The target is a substrate-binding domain-containing protein from Pseudomonadota, possibly just one domain of it. Its site combines hydrophobic side chains from helices and strands with acidic residues and accessible backbone.

Target sequence: MKNIKLLGSAMLVSLALFSQSSLAKEYKIGASLLTQQHPFYIDLANAMKEEAKKDNVNLSVSIANQDLNKQLSDVEDFITKKVDAIIVSPVDSKGVQAAIIKADKAGIPVITVDVAAEGVPVVSHVATG

Starting antibody Fv: VH: QVQLVQSGAEVKKPGASVKVSCKVSGYNAKYYAIHWVRQAPGKGLEWMGGFIPVLRLRIYAQKFQGRVTMTEDTSTDTAYMELSSLRSEDTAVYYCATSRIRRLFDVEFDPWGQGTLVTVSS VL: QSVVTQPPSVSAAPGQKVTISCSGSSSNIGALYVSWYQQLPGTAPKLLIYDNKPSSSGIPDRFSGSKSGTSATLGITGLQTGDEADYYCGTADAETFSAVFGGGTKLTVL

Here is the predicted structure of the unmutated complex.
């Protein structure tokens, strides 16, 4: 019966020394990325997935594929699921602003990824962009 | 409003480890990331890595991969940077600094801790 | 050394203007925002400029930033002896997935 007490990995053996079975809080992170075709966003997604393996993190990555309506739906879905944080690479900084404000009002921090990538405008909170 | 107070100076021998603490007042992990930057005597600023608690995301500079670990204790509002396998060239002042997390790849470090001198000598 | 470069020193007389350059590449300054830090002797760095603007209302407006292509510039007008410090530019690099500082510029006010 080797998995019942160690259902968490070998690292949870160390946490089991604290006798807290309810401490396995899973952090839920939602990401809506502008595209998957630029190497930067591929590298970002991979880095987040690698870090998620080291902690108790559930990372959901959605690719907006430059579709604003898709991205708005992604953010609304993350709010409904009550994720702990949202990462957004905005398709349109003005068009996504209301969804970002709604997430903030729900107590969900929004972090933007605003890299001027080749052939893709990257504007988060710039008034002229 | 955010203030950072670091642990005191340390003297270490080569091969040892050091763990520098950074106590944060006014810190809310939802809104801030913690970064570690060092400065060797007479040299410039060198970013070592950052930790974004709400994302559980750690990013280490390539130079320090495998030697650095950045952690926090939320019960005491204290961030830690541990550097192992110390060498004499690791002699430096080690700073913690915060940044807002509204943009993942912005270097906007404010405020900074007072710095912790780590001296590595035999 | 740093993939982002600064002149090692600049100098000017009190009341004059000086600029400090920060040269990078398309993966850092060309793609991301730039910040500037003042480090007075024996102290921690202090954020002056972010995205070409003073970081707070406590920063005198004689400090300014600009960016063009892969280069950024810190401008300081009306130089005072208290401006004598080391100045660093900072940005991120999208290729190395890291933060990066310029090598620093020592400003002497003579």
């Amino acid at each position: 019966m080797k998995n019942i007490k160690l259902l968490g990995s070998a690292m949870l053996v160390s946490l089991a020394l604290f006798s807290q079975s309810s401490l396995a809080k899973e952090y839920k992170i939602g990401a809506s990325l502008l595209t998957q075709q630029h190497p930067f966003y591929i590298d970002l997604a991979n880095a987040m997935k690698e870090e998620a393996k080291k902690d108790n993190v559930n990372l959901s990555v959605s690719i907006a594929n430059q579709d604003l309506n898709k991205q708005l739906s992604d953010v609304e879905d993350f709010i409904t699921k009550k994720v702990d944080a949202i990462i957004v690479s905005p398709v349109d900084s003005k068009g996504v602003q209301a969804a970002i404000i709604k997430a903030d009002k729900a107590g969900i921090p929004v972090i933007t990824v605003d890299v001027a990538a080749e052939g893709v405008p990257v504007v988060s909170h710039v008034a002229t962009g | 409003q955010v203030q950072l107070v670091q642990s005191g100076a340390e003297v270490k021998k080569p091969g040892a480890s050091v763990k520098v603490s950074c106590k944060v007042s006014g810190y809310n992990a939802k809104y801030y990331a913690i970064h570690w930057v060092r400065q060797a005597p007479g040299k410039g600023l060198e970013w070592m890595g950052g930790f974004i608690p709400v994302l559980r995301l750690r990013i280490y500079a390539q130079k320090f991969q495998g030697r650095v670990t950045m952690t926090e204790d939320t019960s005491t509002d204290t961030a830690y940077m541990e550097l192992s396998s110390l060498r004499s060239e690791d002699t430096a002042v080690y700073y913690c600094a915060t940044s807002r997390i509204r943009r993942l790849f912005d270097v906007e470090f404010d405020p900074w801790g007072q710095g912790t001198l780590v001296t590595v000598s035999s | 050394q740093s993939v982002v470069t600064q002149p090692p020193s600049v100098s000017a007389a009190p009341g004059q203007k000086v600029t400090i350059s920060c040269s990078g590449s398309s993966s850092n300054i060309g793609a991301l925002y730039v910040s500037w830090y003042q480090q007075l002797p024996g102290t921690a760095p202090k954020l002056l400029i972010y995205d070409n603007k003073p970081s707070s209302s406590g920063i005198p407006d004689r400090f300014s930033g600009s960016k063009s292509g892969t280069s950024a510039t810190l401008g300081i007008t009306g130089l005072q002896t208290g401006d004598e410090a080391d100045y660093y530019c900072g940005t991120a690099d999208a290729e190395t997935f890291s933060a990066v500082f310029g090598g620093g510029t020592k400003l002497t006010v003579l």

None of these antibodies has been made or assayed; all structures and binding effects are predictions. Numbering is sequential along each chain. Antibody residues are marked VH or VL, and unmarked residues belong to the target. Each trial mutates the incumbent, the best design so far.

Problem 1. VH L57 rests against target M48. VH R102 and VH L104 hydrogen-bond to the backbone of T112, and VH L104 also contacts L44 and V113. What do VH L57Y, VH R102N and VH L104E do together?

Solution. Computed binding goes down sharply, and no reliable pose emerges. Placing a charged glutamate among hydrophobic residues is a plausible cause, although the mutations cannot be separated. The starting design stays.

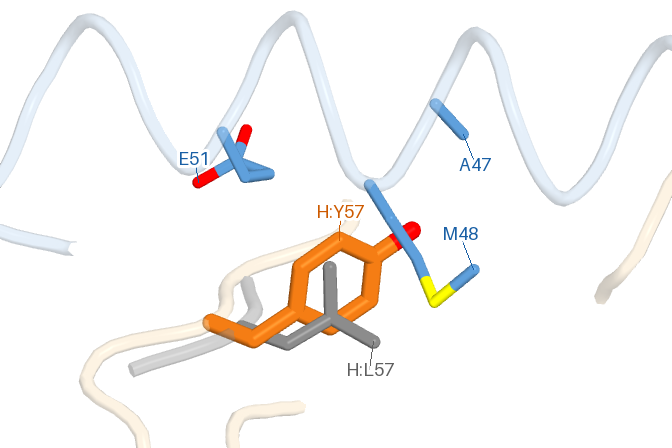
VH L57Y is overlaid on the incumbent's pose, with the old side chain gray, the new one orange and target A47, M48 and E51 blue. In every panel, a dashed line is a polar contact in that particular model; a bond that most other predictions lack is treated as absent in the text.

Problem 2. VH R102 bonds to T112 through its backbone, while VH F105 lies against F40. How do VH R102G and VH F105S fare?

Solution. The pair is expected to hurt and is dropped. Glycine keeps the backbone bonds, but serine loses F40 and only grazes D114. The missing aromatic contact is therefore the likelier explanation.

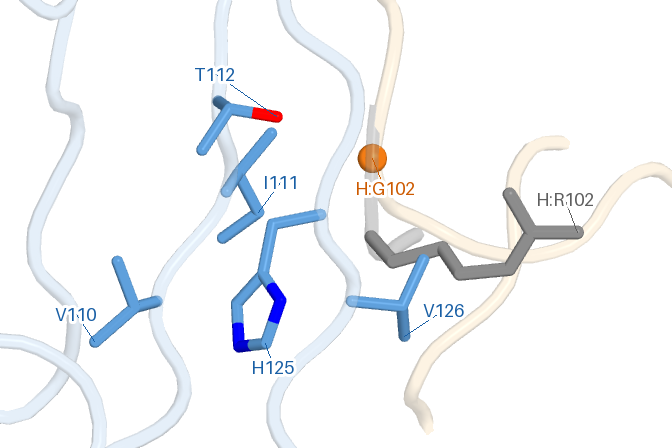
VH R102G is shown beside target V110, I111 and T112.

Problem 3. VH R103 lightly brushes I111, T112 and D114, and VL L32 contacts V115. What follows from VH R103P with VL L32K?

Solution. The modelled interface deteriorates severely, leaving no trustworthy contacts, and the incumbent stands. Proline may distort the stretch of CDR-H3 that pairs with T112, and lysine may suit the nonpolar V115 poorly.

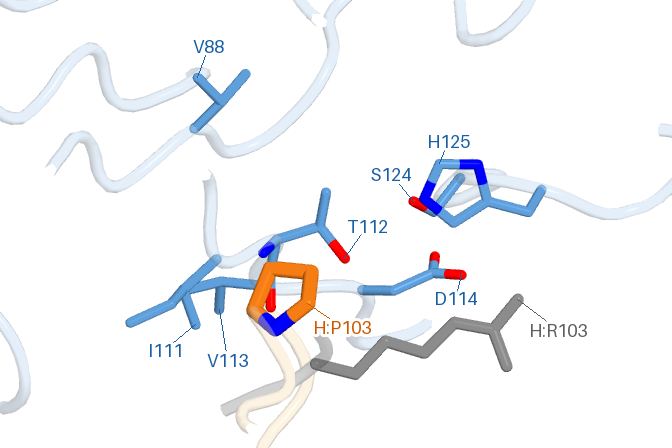
VH R103P is overlaid on the incumbent's pose near target I111, T112 and D114.

Problem 4. With VH L57 against M48 and VH R103 skimming I111, T112 and D114, what is the effect of VH L57N and VH R103S?

Solution. They are predicted to diminish binding greatly and are discarded. The antibody cannot be placed with confidence. Asparagine may be too polar for M48, or the arginine may matter more than its faint contacts suggest.

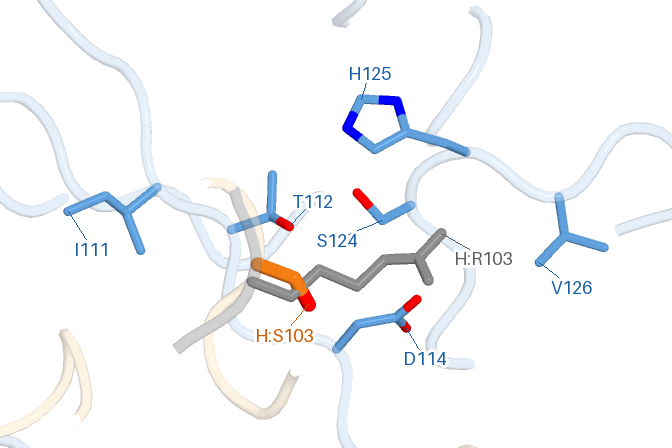
VH R103S is superimposed on the incumbent's pose beside target I111, T112 and D114.

Problem 5. VH L55 nestles among I29, I87 and I111, and VL L32 touches V115. What happens with VH L55R and VL L32F?

Solution. Computed binding goes down steeply, with no dependable pose, so neither is kept. Three isoleucines probably make a poor home for arginine's charge, though the bulkier phenylalanine could also contribute.

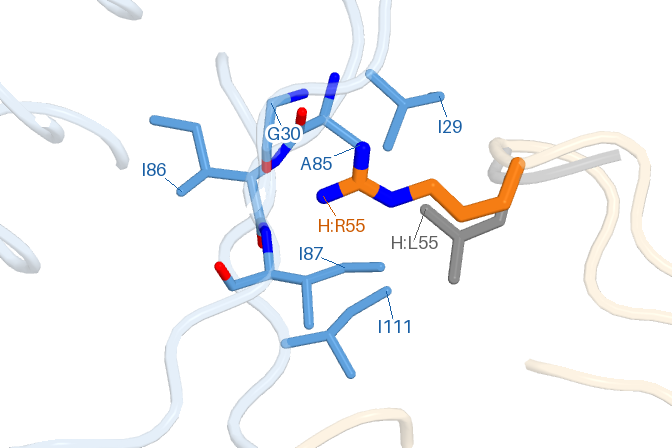
VH L55R is laid onto the incumbent's pose among target I29, I87 and I111.

Problem 6. VH I101 contacts I111, while VL A94 scarcely reaches F40 and V115. What do VH I101V and VL A94V change?

Solution. The modelled interface improves, and this variant becomes the incumbent. VH V101 retains I111, and VL V94 now sits snugly against F40 and V115. The larger VL side chain plausibly fills a hydrophobic gap, but neither mutation is tried alone.

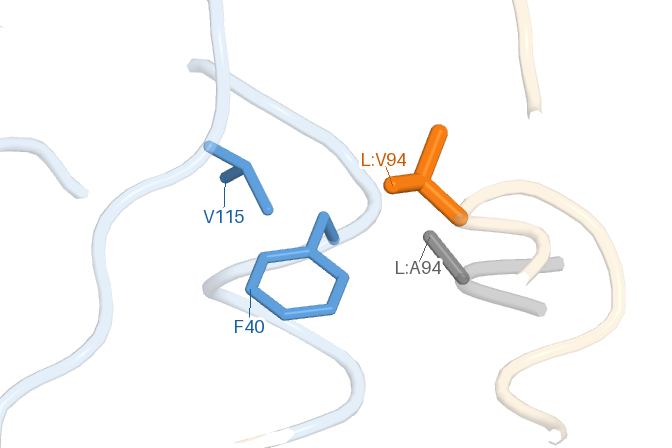
VL A94V appears with target F40 and V115.

Problem 7. In this incumbent, VH R56 lies along Y27 and V57, VH R58 forms a salt bridge with E51, and VH R103 grazes I111, T112 and D114. VL F97 covers F40, D43, L44 and A47. How do VH R56Y, VH R58N, VH R103Q and VL F97A fare?

Solution. They are expected to hurt badly and are rejected. In a shifted pose, VH Y56 keeps only Y27, VH N58 bonds backbone to backbone with S14, and VH Q103 meets T112 and D114. VL A97 makes no lasting contact, and VH L57 loses A47. Giving up both the salt bridge and the helix packing probably outweighs the new contacts.

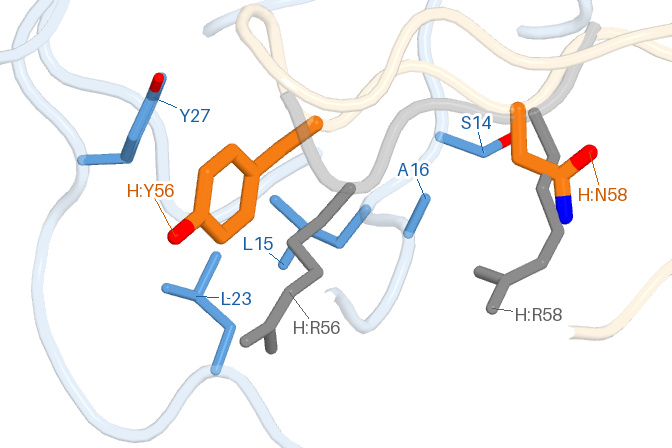
VH R56Y and VH R58N appear near target S14 and Y27, with the old binder laid onto the new pose.

Problem 8. VH L55 contacts I87 and I111, and VH R56 contacts Y27 and V57. What results from VH L55E and VH R56D?

Solution. The pair is predicted to diminish binding drastically and yields no credible pose, so the incumbent remains. Like arginine earlier, glutamate at VH 55 would bury a charge among isoleucines. The aspartate might also repel nearby target D55.

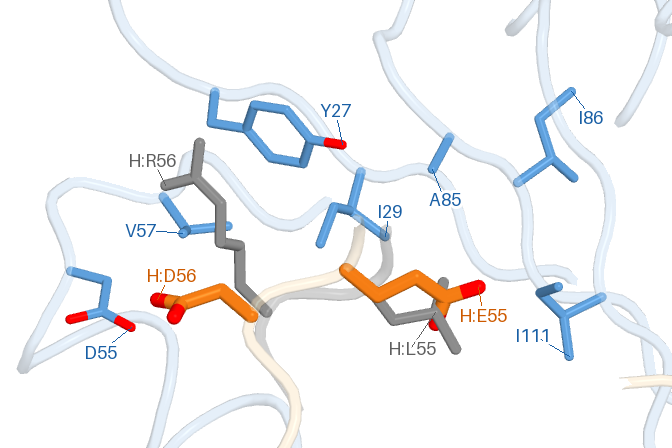
VH L55E and VH R56D are overlaid on the incumbent's pose near target Y27, D55, V57 and I111.

Problem 9. VL Y33 touches H125, VL A92 has no stable contact, VL V94 meets F40 and V115, and VL F97 spans F40, D43, L44 and A47. What do VL Y33I, VL A92G, VL V94I and VL F97L do?

Solution. Computed binding goes up, and all four pass into the incumbent. VL I94 contacts F40 and V120, VL L97 keeps F40 and D43, and neither VL I33 nor VL G92 steadily engages the target. VH L57 trades A47 for E51, and VH R58 gains a backbone hydrogen bond to E51. The aliphatic pair may fit around F40 in a way that lets CDR-H2 settle, but no single mutation can take the credit.

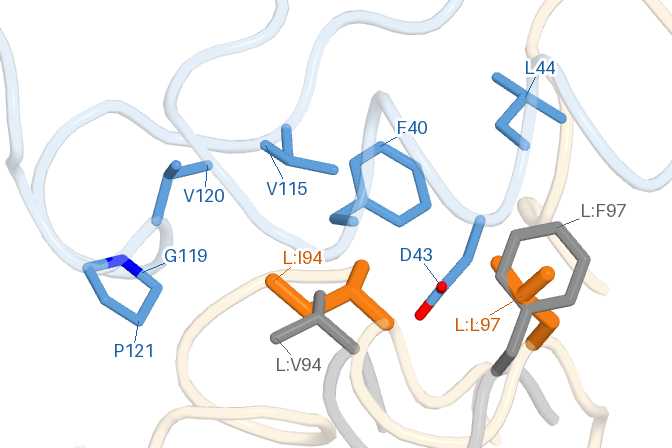
VL F97L and VL V94I are shown with target F40, D43, V115 and V120.

Problem 10. VH P53 just reaches Y27, and VL G30 skims A116 and G119. VL A31 shares a backbone hydrogen bond with A116, and VL L97 contacts F40 and D43. What follows from VH P53S, VL G30T, VL A31I and VL L97D?

Solution. The modelled interface deteriorates, and the incumbent holds. The pose moves: VH S53 and VL T30 lack stable contacts, VL I31 merely brushes D114, and VH R58 loses its backbone bond to E51. VL D97 lies close to D43, so repulsion between the acids probably adds to the cost of the lost hydrogen bonds.

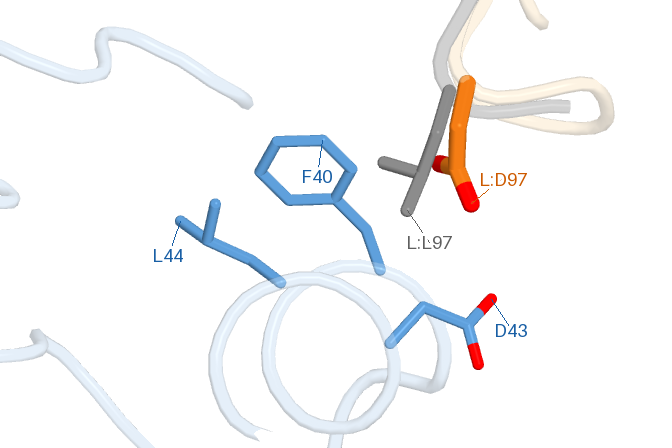
VL L97D appears beside target F40, D43 and L44.

Problem 11. VH Y31 rests on P109, and VH L57 on M48 and E51. What is the effect of VH Y31K and VH L57P?

Solution. They are expected to hurt greatly and are set aside, with no reliable pose to inspect. Tyrosine, asparagine and proline at VH 57 all accompany large losses, suggesting that leucine fits especially well beside M48, although each comes with other mutations.

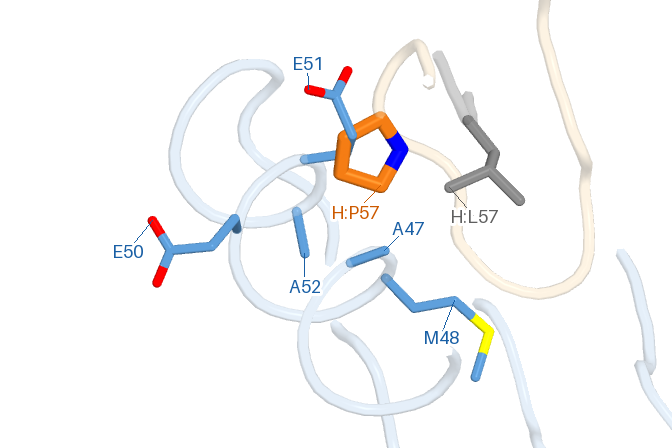
VH L57P is superimposed on the incumbent's pose near target A47, M48 and E51.

Problem 12. VH I52 makes only glancing contact with I111, and neither VH S99 nor VH E108 consistently touches the target. How do VH I52V, VH S99E and VH E108D fare?

Solution. They are predicted to boost binding and join the incumbent. None of the new residues holds a steady contact, and VH V101 loses its packing against I111. The contacts do not explain this gain.

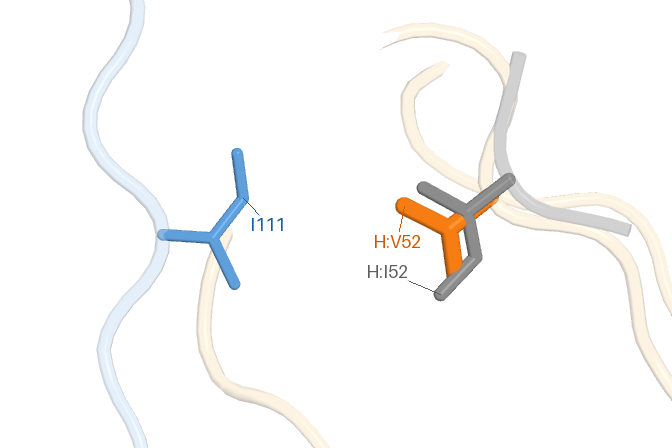
VH I52V is shown near target I111.

Problem 13. VH Y32 leans on I111, while VL S26 has no regular target partner. What happens with VH Y32R and VL S26P?

Solution. Computed binding is essentially unchanged, so the incumbent stays. VH R32 lets go of I111, VL P26 grazes G119, and VL A31 gains contact with G119. The loss and gains may cancel, or all may matter little.

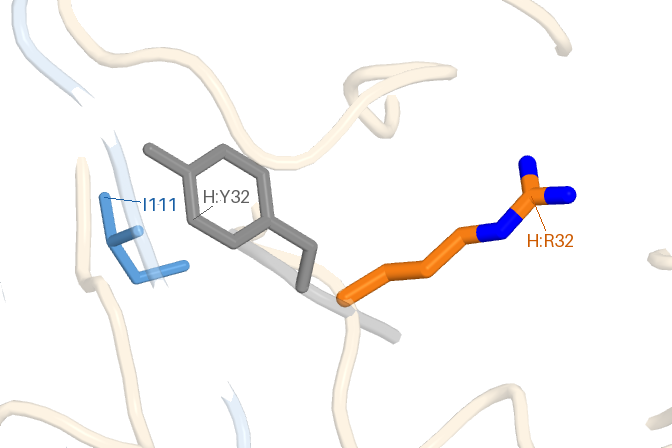
VH Y32R appears with target I111.

Problem 14. VH Y32 touches I111, VH R56 meets Y27 and V57, and VH R103 lies against D114. VH L104 contacts I87, I111 and V113 while bonding to the T112 backbone. What do VH Y32M, VH R56V, VH R103K and VH L104I do?

Solution. The modelled interface deteriorates markedly, and the variant is rejected. VH M32 disengages, VH K103 only skims I111, T112 and D114, and VH I104 loses I87 but keeps its other contacts. Yet VH V56 meets Y27, D55 and V57, VH V101 regains I111, and VH K30 and VH Y31 gain hydrogen bonds to G107 and D104, respectively. Looser packing at VH 103 and VH 104 may contribute, but the contacts do not account for so large a loss.

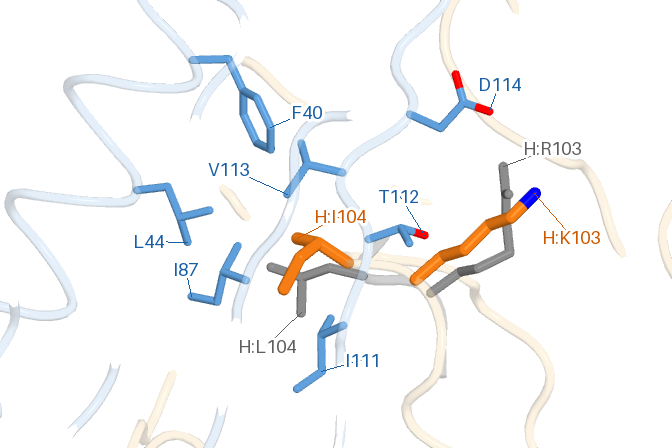
VH L104I and VH R103K are shown with target I87, I111, T112, V113 and D114.

The best design overall comes from trial 12, with a confidently modelled interface and far better predicted binding than the start. It carries VH I52V, VH S99E, VH I101V and VH E108D, together with VL Y33I, VL A92G, VL A94I and VL F97L.

Final sequence: VH: QVQLVQSGAEVKKPGASVKVSCKVSGYNAKYYAIHWVRQAPGKGLEWMGGFVPVLRLRIYAQKFQGRVTMTEDTSTDTAYMELSSLRSEDTAVYYCATERVRRLFDVDFDPWGQGTLVTVSS VL: QSVVTQPPSVSAAPGQKVTISCSGSSSNIGALIVSWYQQLPGTAPKLLIYDNKPSSSGIPDRFSGSKSGTSATLGITGLQTGDEADYYCGTGDIETLSAVFGGGTKLTVL

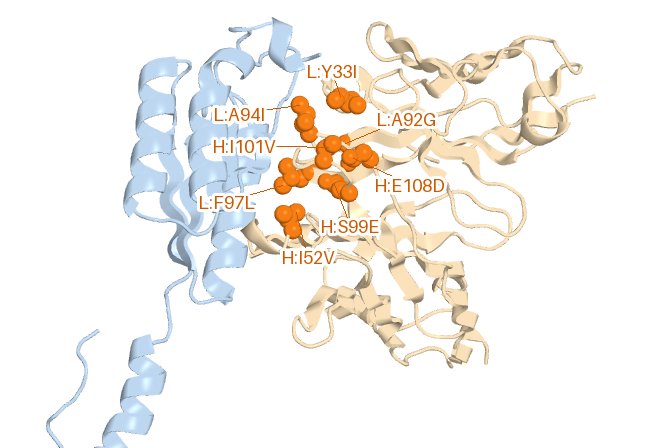
The final complex shows the target in pale blue, the binder in pale orange and side chains that differ from the start as orange spheres.

The predictions favor a binder that covers two hydrophobic patches. Leucines at VH 55 and VH 104 pack against target I87 and I111, while phenylalanine at VH 105 and medium-sized aliphatic residues at VL 94 and VL 97 surround F40. Leucines at VH 57 and VL 32 extend this cover to M48 and V115.

The favored design also pairs the backbones of VH 102 and VH 104 with T112, and that of VL 31 with A116. It keeps arginines at VH 56 against Y27 and V57, at VH 58 for the E51 salt bridge, and at VH 103 beside D114.

Because every trial combines mutations, these preferences are inferences. With that caution, the predictions argue against charge at VH 55 or VH 104, an acid at VL 97, very small side chains facing F40, and replacing VH L57 or VH R103.